Client: The site on my target, a DUF1818 domain-containing protein from Synechococcus sp. PCC 7502, mixes greasy and charged side chains across helices and strands. How does a nanobody cover the greasy parts without stranding a charge?

Target: MSGEGWRLGYSPDAEVFVGLVGAENWAIELTEQELTDFYRLSLQLIETMAAMQAELADEEKLTCSAQTTNISIEASGFADSFTIHLQLLNGRRGEGIWTSRAIAEILRTLVQIYP

Starting nanobody: QVQLVESGGGLVQAGGSLKVSCAASGRLSDFAFVAWFRQAPGKEREFVSGIIRGIITVYADSVKGRFTISRDNTKNTVSLQMDSLKPEDTAVYYCAAAKNIGGGGVREEAFDYWGQGTQVTVSS

Modelled complex:
Amino acid sequence: MSGEGWRLGYSPDAEVFVGLVGAENWAIELTEQELTDFYRLSLQLIETMAAMQAELADEEKLTCSAQTTNISIEASGFADSFTIHLQLLNGRRGEGIWTSRAIAEILRTLVQIYP
Amino acid sequence: QVQLVESGGGLVQAGGSLKVSCAASGRLSDFAFVAWFRQAPGKEREFVSGIIRGIITVYADSVKGRFTISRDNTKNTVSLQMDSLKPEDTAVYYCAAAKNIGGGGVREEAFDYWGQGTQVTVSS
Repeated sequence: MSGEGWRLGYSPDAEVFVGLVGAENWAIELTEQELTDFYRLSLQLIETMAAMQAELADEEKLTCSAQTTNISIEASGFADSFTIHLQLLNGRRGEGIWTSRAIAEILRTLVQIYP
Repeated sequence: QVQLVESGGGLVQAGGSLKVSCAASGRLSDFAFVAWFRQAPGKEREFVSGIIRGIITVYADSVKGRFTISRDNTKNTVSLQMDSLKPEDTAVYYCAAAKNIGGGGVREEAFDYWGQGTQVTVSS
């Protein structure tokens, strides 16, 4: 499954890497726990960025971060125009970055296919 | 009703490190947003860093990568580890808390409870 600036794969019968997330020219395989953490933390960060949006025009640039033992996710930029950065923390060292629009589409798709 | 008390301020040379801590009379987990602000002489109070719902850390761009905020549930404290300190970091550092995340974002008006502050001085 894919869209502008994103790719998503889910194979629940895979032995190790049930998930794949990426963009047009890169992808990262994810274990079930990494995929679960990615979904949960990304949703929380998007909701937080939305709650931080100022009612007036002049916004401050912020960095919001959350992590588990497996992954780190960082949202950087303005509340209505930010990027999401994923970093794997265990022995596999993978990282990737999306726009806020791309990550929102990934999460919407995940909700439909992830049990 | 809720009292916030900062500690750990002091004098440090540029490039050095310092940790400030905030203790609360009530449980810090009851607040949706616990934050550090700072005020340098002649300037307005500005947001430095905060913790939202105990999970999300937030940093102003000027301190990103140098400062680390953390919460200790056992001690009921929120701390700010400040590394690579610069003379521009000299300020009174304030702990603040909000029960809810409202429309004020990281502005001081979004926070209902404030400590008295602790002085941090970074010498050249």

Consultant: That takes matching shape as well as chemistry. All the structures and binding effects here are computed, not measured. Numbering runs sequentially along each chain, with no antibody scheme.

At the start, the binder's CDR2 lies against target helix residues Q44, L45 and T48 and pairs backbones with the strand at T63 and S65. Binder F33 covers target M52, and framework K64 forms a salt bridge with target E74.

Client: Take V to S at position 58 and Y to L at position 59 in CDR2, with I to T at position 101 and R to K at position 107 in CDR3. V58 rests on target L62 and C64, Y59 bonds to T63's backbone, and I101 and R107 graze A51 and L56. Does the grip weaken or strengthen?

Consultant: It is predicted to weaken, so the start remains the working design. L59 keeps the backbone bond and K107 meets target E55, but S58 trades the strand for M52 and T101 loses touch. Lost hydrophobic packing may be responsible, though no swap is isolated.

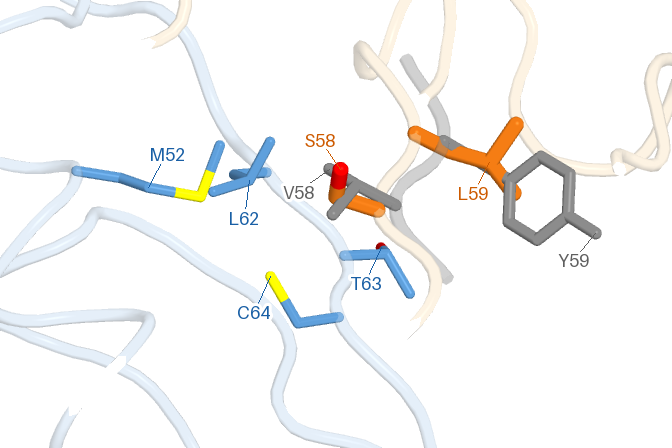
V to S at position 58 and Y to L at position 59 near target L62, T63 and C64, with old side chains gray, new ones orange and target residues blue. Dashes in these pictures mark polar contacts in a single prediction; the description keeps to bonds found in a majority of the models.

Client: Consider I to E at position 55, I to V at position 56, G to R at position 103 and V to G at position 106. I55 skims target Q44, S65 and A66; I56 covers Q44, L45 and T48; G103 brushes A54; V106 covers M52 and L62. Is this a worse binder?

Consultant: No, it is predicted to bind better and becomes the working design. Binder E55 forms a salt bridge with target R40, and V56 retains Q44 and L45. R103 has no steady partner. G106 gives up its packing, while framework F47 gains target M52 and L56, perhaps using the vacated room. The credit belongs to the set.

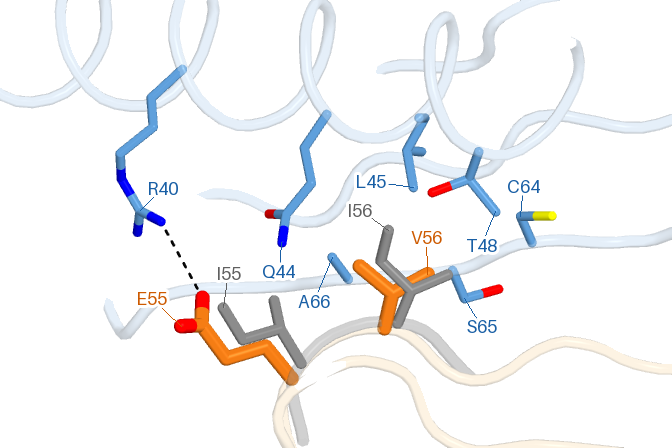
I to E at position 55 and I to V at position 56 near target R40, Q44 and L45.

Client: CDR3's G105 has no steady target contact. Does G to A at position 105 improve binding?

Consultant: Yes, predicted binding improves, and the swap is kept. A105 packs against target A51, and both it and binder G104 hydrogen-bond to A51's backbone. Alanine probably steadies the flexible loop against the helix, outweighing lost contacts with target L56 and T63.

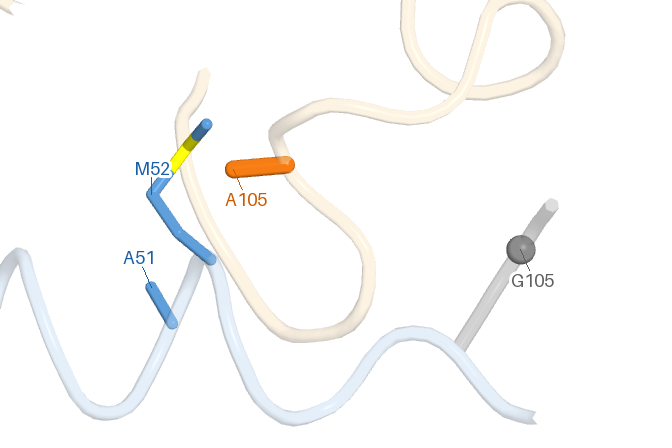
G to A at position 105 near target A51 and M52, with the old binder laid onto the new pose.

Client: CDR2's I52 leans on target T48. Does I to V at position 52 damage the interface?

Consultant: No, binding likely holds in the model, and the working design stays. The shorter V52 hardly reaches T48, but binder V56 shifts its packing from Q44 to T48, which may compensate.

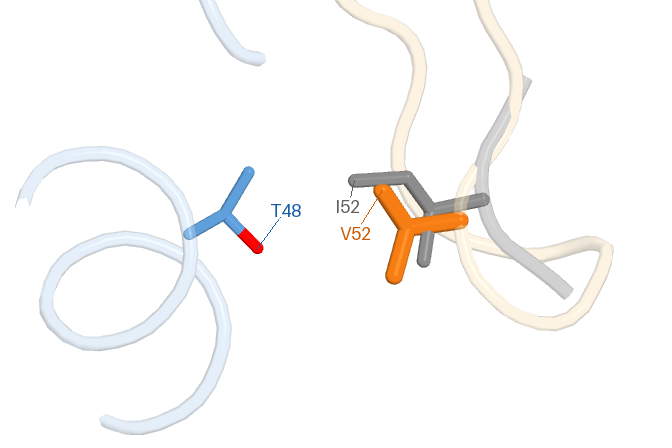
I to V at position 52 beside target T48.

Client: Now pair I to V at position 52 with T to L at position 57, where T57 bonds to target S65's backbone. Weaker or stronger?

Consultant: Stronger, by prediction, and both swaps enter the working design. L57 keeps the backbone bond, and V56 again picks up T48. Since V52 alone makes little difference, leucine or the combination seems responsible, but the contacts don't show why.

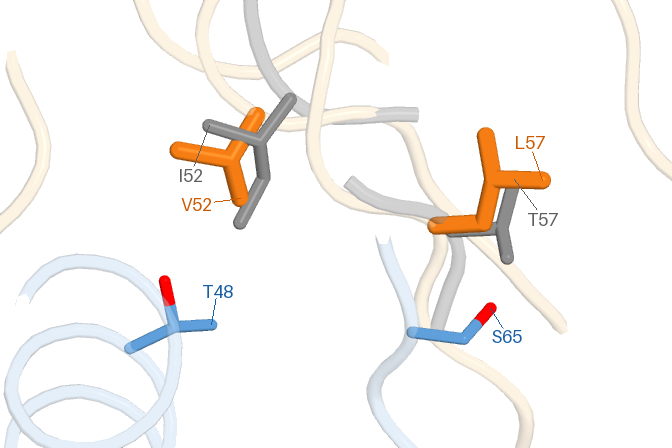
T to L at position 57 and I to V at position 52, with target S65 and T48.

Client: Binder V56 now sits on target L45 and T48. Is the variant with V to I at position 56 worse?

Consultant: No, it is expected to bind about the same and isn't adopted. I56 adds packing on target Q44, while binder E55 loses its hydrogen bond to that residue, plausibly an even trade.

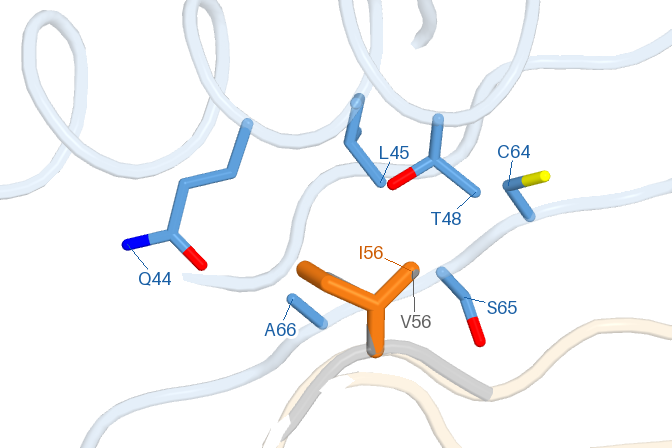
V to I at position 56 among target Q44, L45 and T48.

Client: Binder E55 pairs with target R40 and hydrogen-bonds to Q44. Does E to S at position 55 improve binding?

Consultant: No, predicted binding is on a par, so E55 stays. Serine only skims Q44, S65 and A66. The salt bridge appears dispensable, perhaps because water competes for both charges.

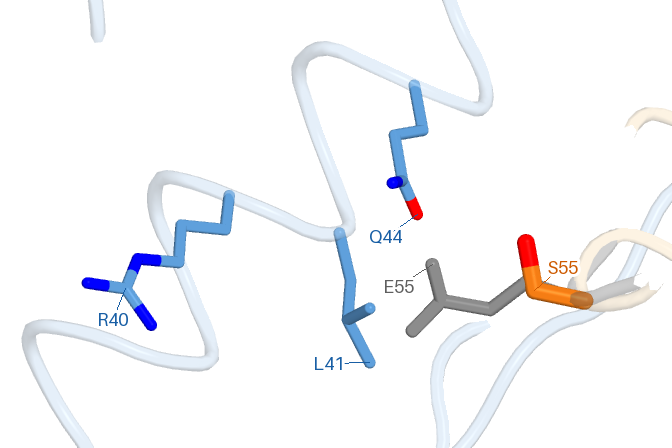
E to S at position 55 near target R40 and Q44.

Client: Take F to I at position 33, Y to D at position 59, I to R at position 101 and G to D at position 102. F33 in CDR1 covers target M52, Y59 bonds to T63, I101 packs against A51 and G102 grazes it. Does the interface suffer?

Consultant: Yes, modelled binding likely suffers, and the variant is dropped. D59 keeps the backbone bond and R101 pairs with target E47, but I33 and D102 have no steady contact, and binder G104 and A105 release A51. The new salt bridge apparently can't repay those losses.

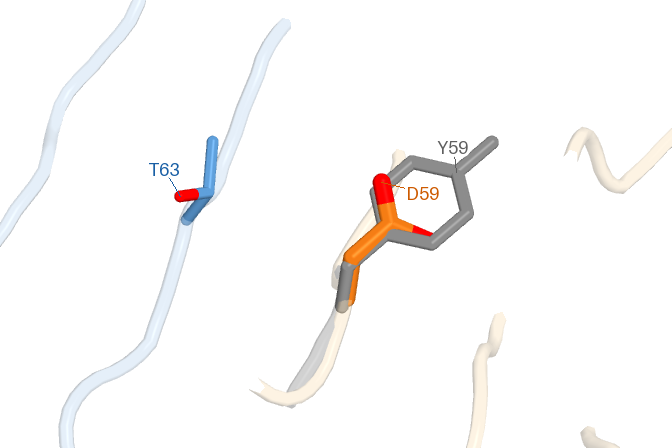
Y to D at position 59 beside target T63.

Client: What about Y to S at position 59, G to S at position 102, R to N at position 103 and G to S at position 104? Y59 bonds to target T63, G102 brushes A51, R103 now pairs with the target's E55, and G104 bonds to A51's backbone. Which way does the grip go?

Consultant: It weakens in the prediction, so nothing carries forward. S59 holds T63 and S102 still brushes A51. N103 loses the salt bridge, though binder R107 takes it over. S104 turns to target E55, and binder I101 leaves A51. A looser hold around A51 may be the cost, though the swaps can't be separated.

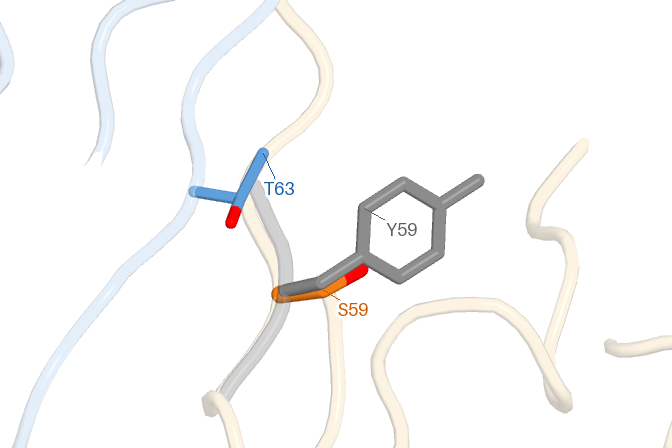
Y to S at position 59 beside target T63.

Client: Binder L57 bonds to target S65's backbone. Does L to N at position 57 make a worse binder?

Consultant: No, computed binding is about the same, and L57 stays. Asparagine makes the same backbone bond, so this position doesn't seem to need a greasy side chain.

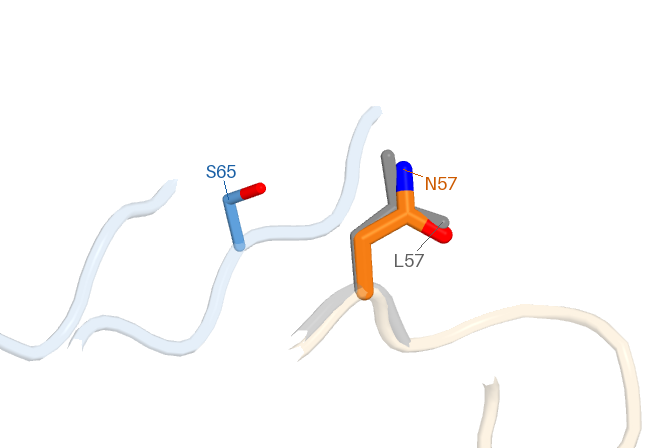
L to N at position 57 beside target S65.

Client: Combine E to S at position 55 with V to L at position 56. The old pair contacts target R40, Q44, L45 and T48. Any improvement?

Consultant: No, predicted binding declines, and the variant is set aside. S55 loses the polar bonds, while L56 touches target Q44, L45, C64 and A66 but leaves T48. Serine alone is tolerated, which points to leucine. Branching farther from the backbone, it may fit poorly between helix and strand.

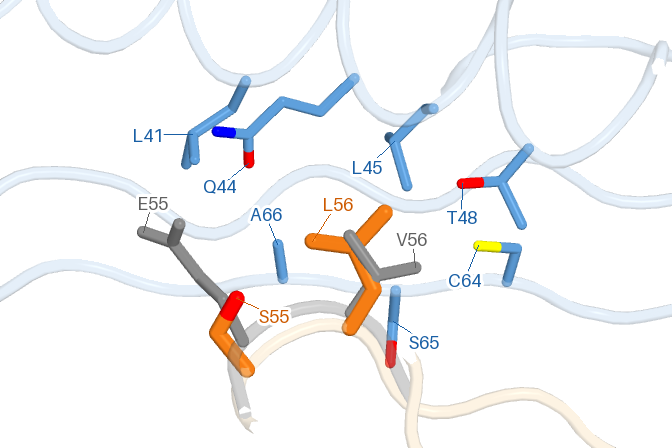
V to L at position 56 and E to S at position 55 near target Q44, L45 and C64.

Client: Binder I101 packs against target A51, and E108 has no steady contact. Do I to L at position 101 and E to P at position 108 do damage?

Consultant: No, binding is expected to hold, and the working design stands. L101 keeps A51 and adds target E47, while P108 stays clear. A similar hydrophobic side chain seems to serve equally well.

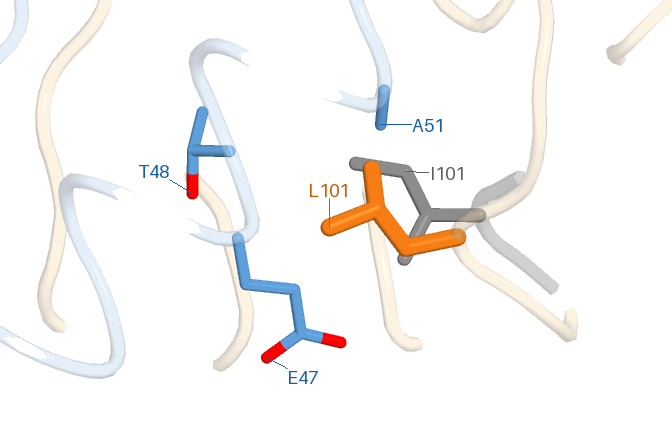
I to L at position 101 near target E47 and A51.

Client: Consider F to L at position 33, Y to W at position 59, A to R at position 105 and G to E at position 106. F33 covers target M52, Y59 bonds to T63, A105 holds A51 and G106 grazes M52. Stronger or weaker?

Consultant: Neither: the predicted grip is essentially unchanged, and the swaps aren't kept. R105 and G104 lose A51, and E106 has no steady partner. However, L33 retains M52, W59 adds packing on T63 and S65, and binder F37 and F47 gain target L56. That packing may offset the CDR3 losses.

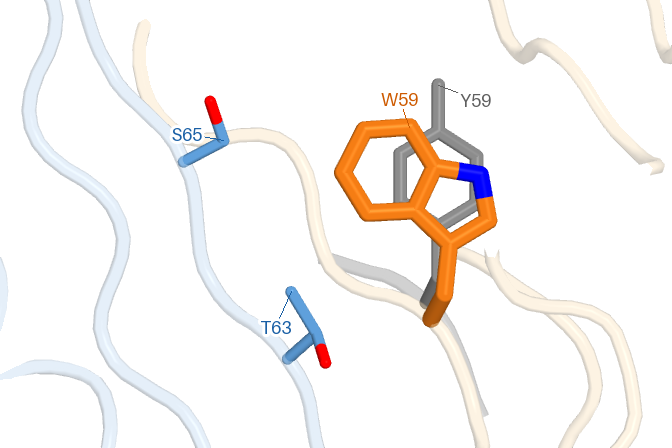
Y to W at position 59 against target T63 and S65.

Client: Binder V52 only brushes target T48. Is binding worse after V to T at position 52?

Consultant: No, it is modelled as about the same, so V52 stays. The similarly shaped threonine brushes T48 too. Binder E55 loses R40 and Q44, while V58 gains target M52 and K64 gains target S76, possibly balancing out.

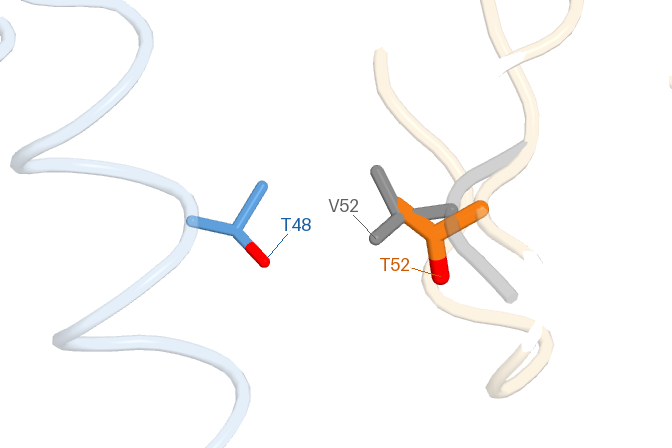
V to T at position 52 beside target T48.

Client: Does E to I at position 55, replacing the partner of target R40 and Q44, improve things?

Consultant: No, predicted binding is level, and E55 remains. I55 packs against Q44, and binder V56 gains target C64. Again, the charge looks optional.

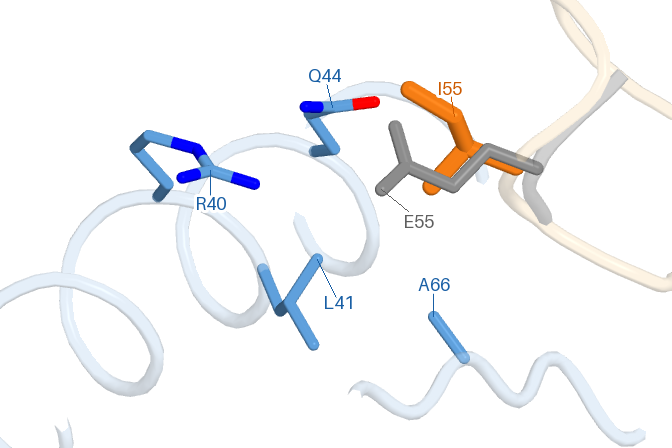
E to I at position 55 near target R40 and Q44.

Client: Binder R53 has no steady contact, and G102 grazes target A51. Do R to N at position 53 and G to V at position 102 harm the interface?

Consultant: No, binding likely holds in the model, and neither is adopted. Both new residues remain peripheral. Binder I101 loses A51 while R107 pairs with target E55, perhaps compensating.

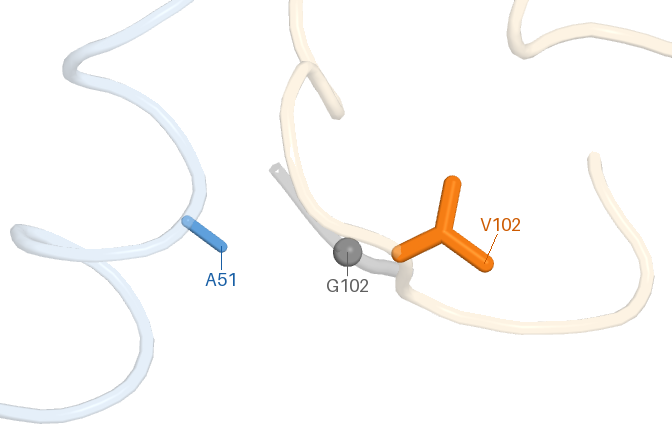
G to V at position 102 near target A51.

Client: Take E to Q at position 55 and V to F at position 56, replacing the residues on target R40, Q44, L45 and T48. What happens to the grip?

Consultant: It is predicted to weaken, so the working design stands. Q55 makes only glancing contacts. F56 spreads over target L41, Q44, L45, C64 and A66 but leaves T48, and binder R53 pairs with target E47. Given the tolerance at position 55, I suspect the ring is too bulky.

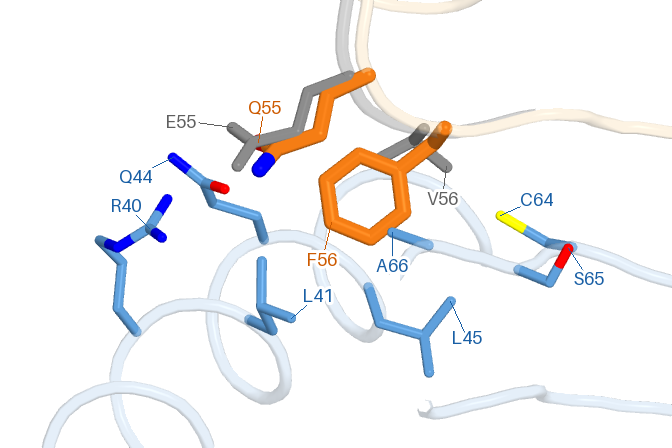
V to F at position 56 and E to Q at position 55 near target L41, L45 and C64.

Client: With I to D at position 101, replacing the side chain on target A51, is the binder worse?

Consultant: Yes, it is predicted to bind worse, and I101 stays. D101 has no steady contact, and binder A105 loses both its packing and its backbone bond with A51. A carboxylate probably suits this small nonpolar patch poorly, especially near target E47.

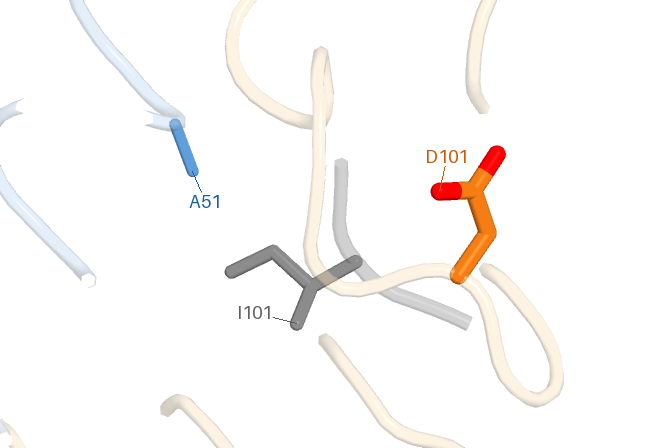
I to D at position 101 near target A51.

Client: Which design comes out best?

Consultant: The working design with V52, E55, V56, L57, R103, A105 and G106. It is predicted to bind far better than the start, with a confidently modelled interface.

Final nanobody: QVQLVESGGGLVQAGGSLKVSCAASGRLSDFAFVAWFRQAPGKEREFVSGIVRGEVLVYADSVKGRFTISRDNTKNTVSLQMDSLKPEDTAVYYCAAAKNIGRGAGREEAFDYWGQGTQVTVSS

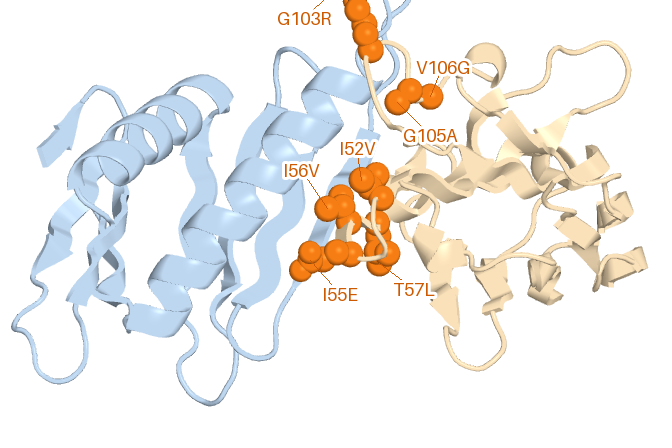
The final complex, with the target pale blue, the binder pale orange and side chains that differ from the start as orange spheres.

Client: So what does this target want?

Consultant: The predictions favor backbone pairing from binder positions 57 and 59 to target S65 and T63, with V58 packed on C64 between them. Position 57 accepts leucine or asparagine. At 59, only aromatic residues appear in variants that hold up, though that position never changes alone.

They also favor valine or isoleucine at 56 against target L45 and T48, hydrophobic cover for M52 from positions 33 and 47, and isoleucine or leucine at 101 with G104 and A105 against A51. Positions 52 and 55 are forgiving. Avoid aspartate at 101, probably leucine or phenylalanine at 56, and giving up hydrophobic packing for a salt bridge.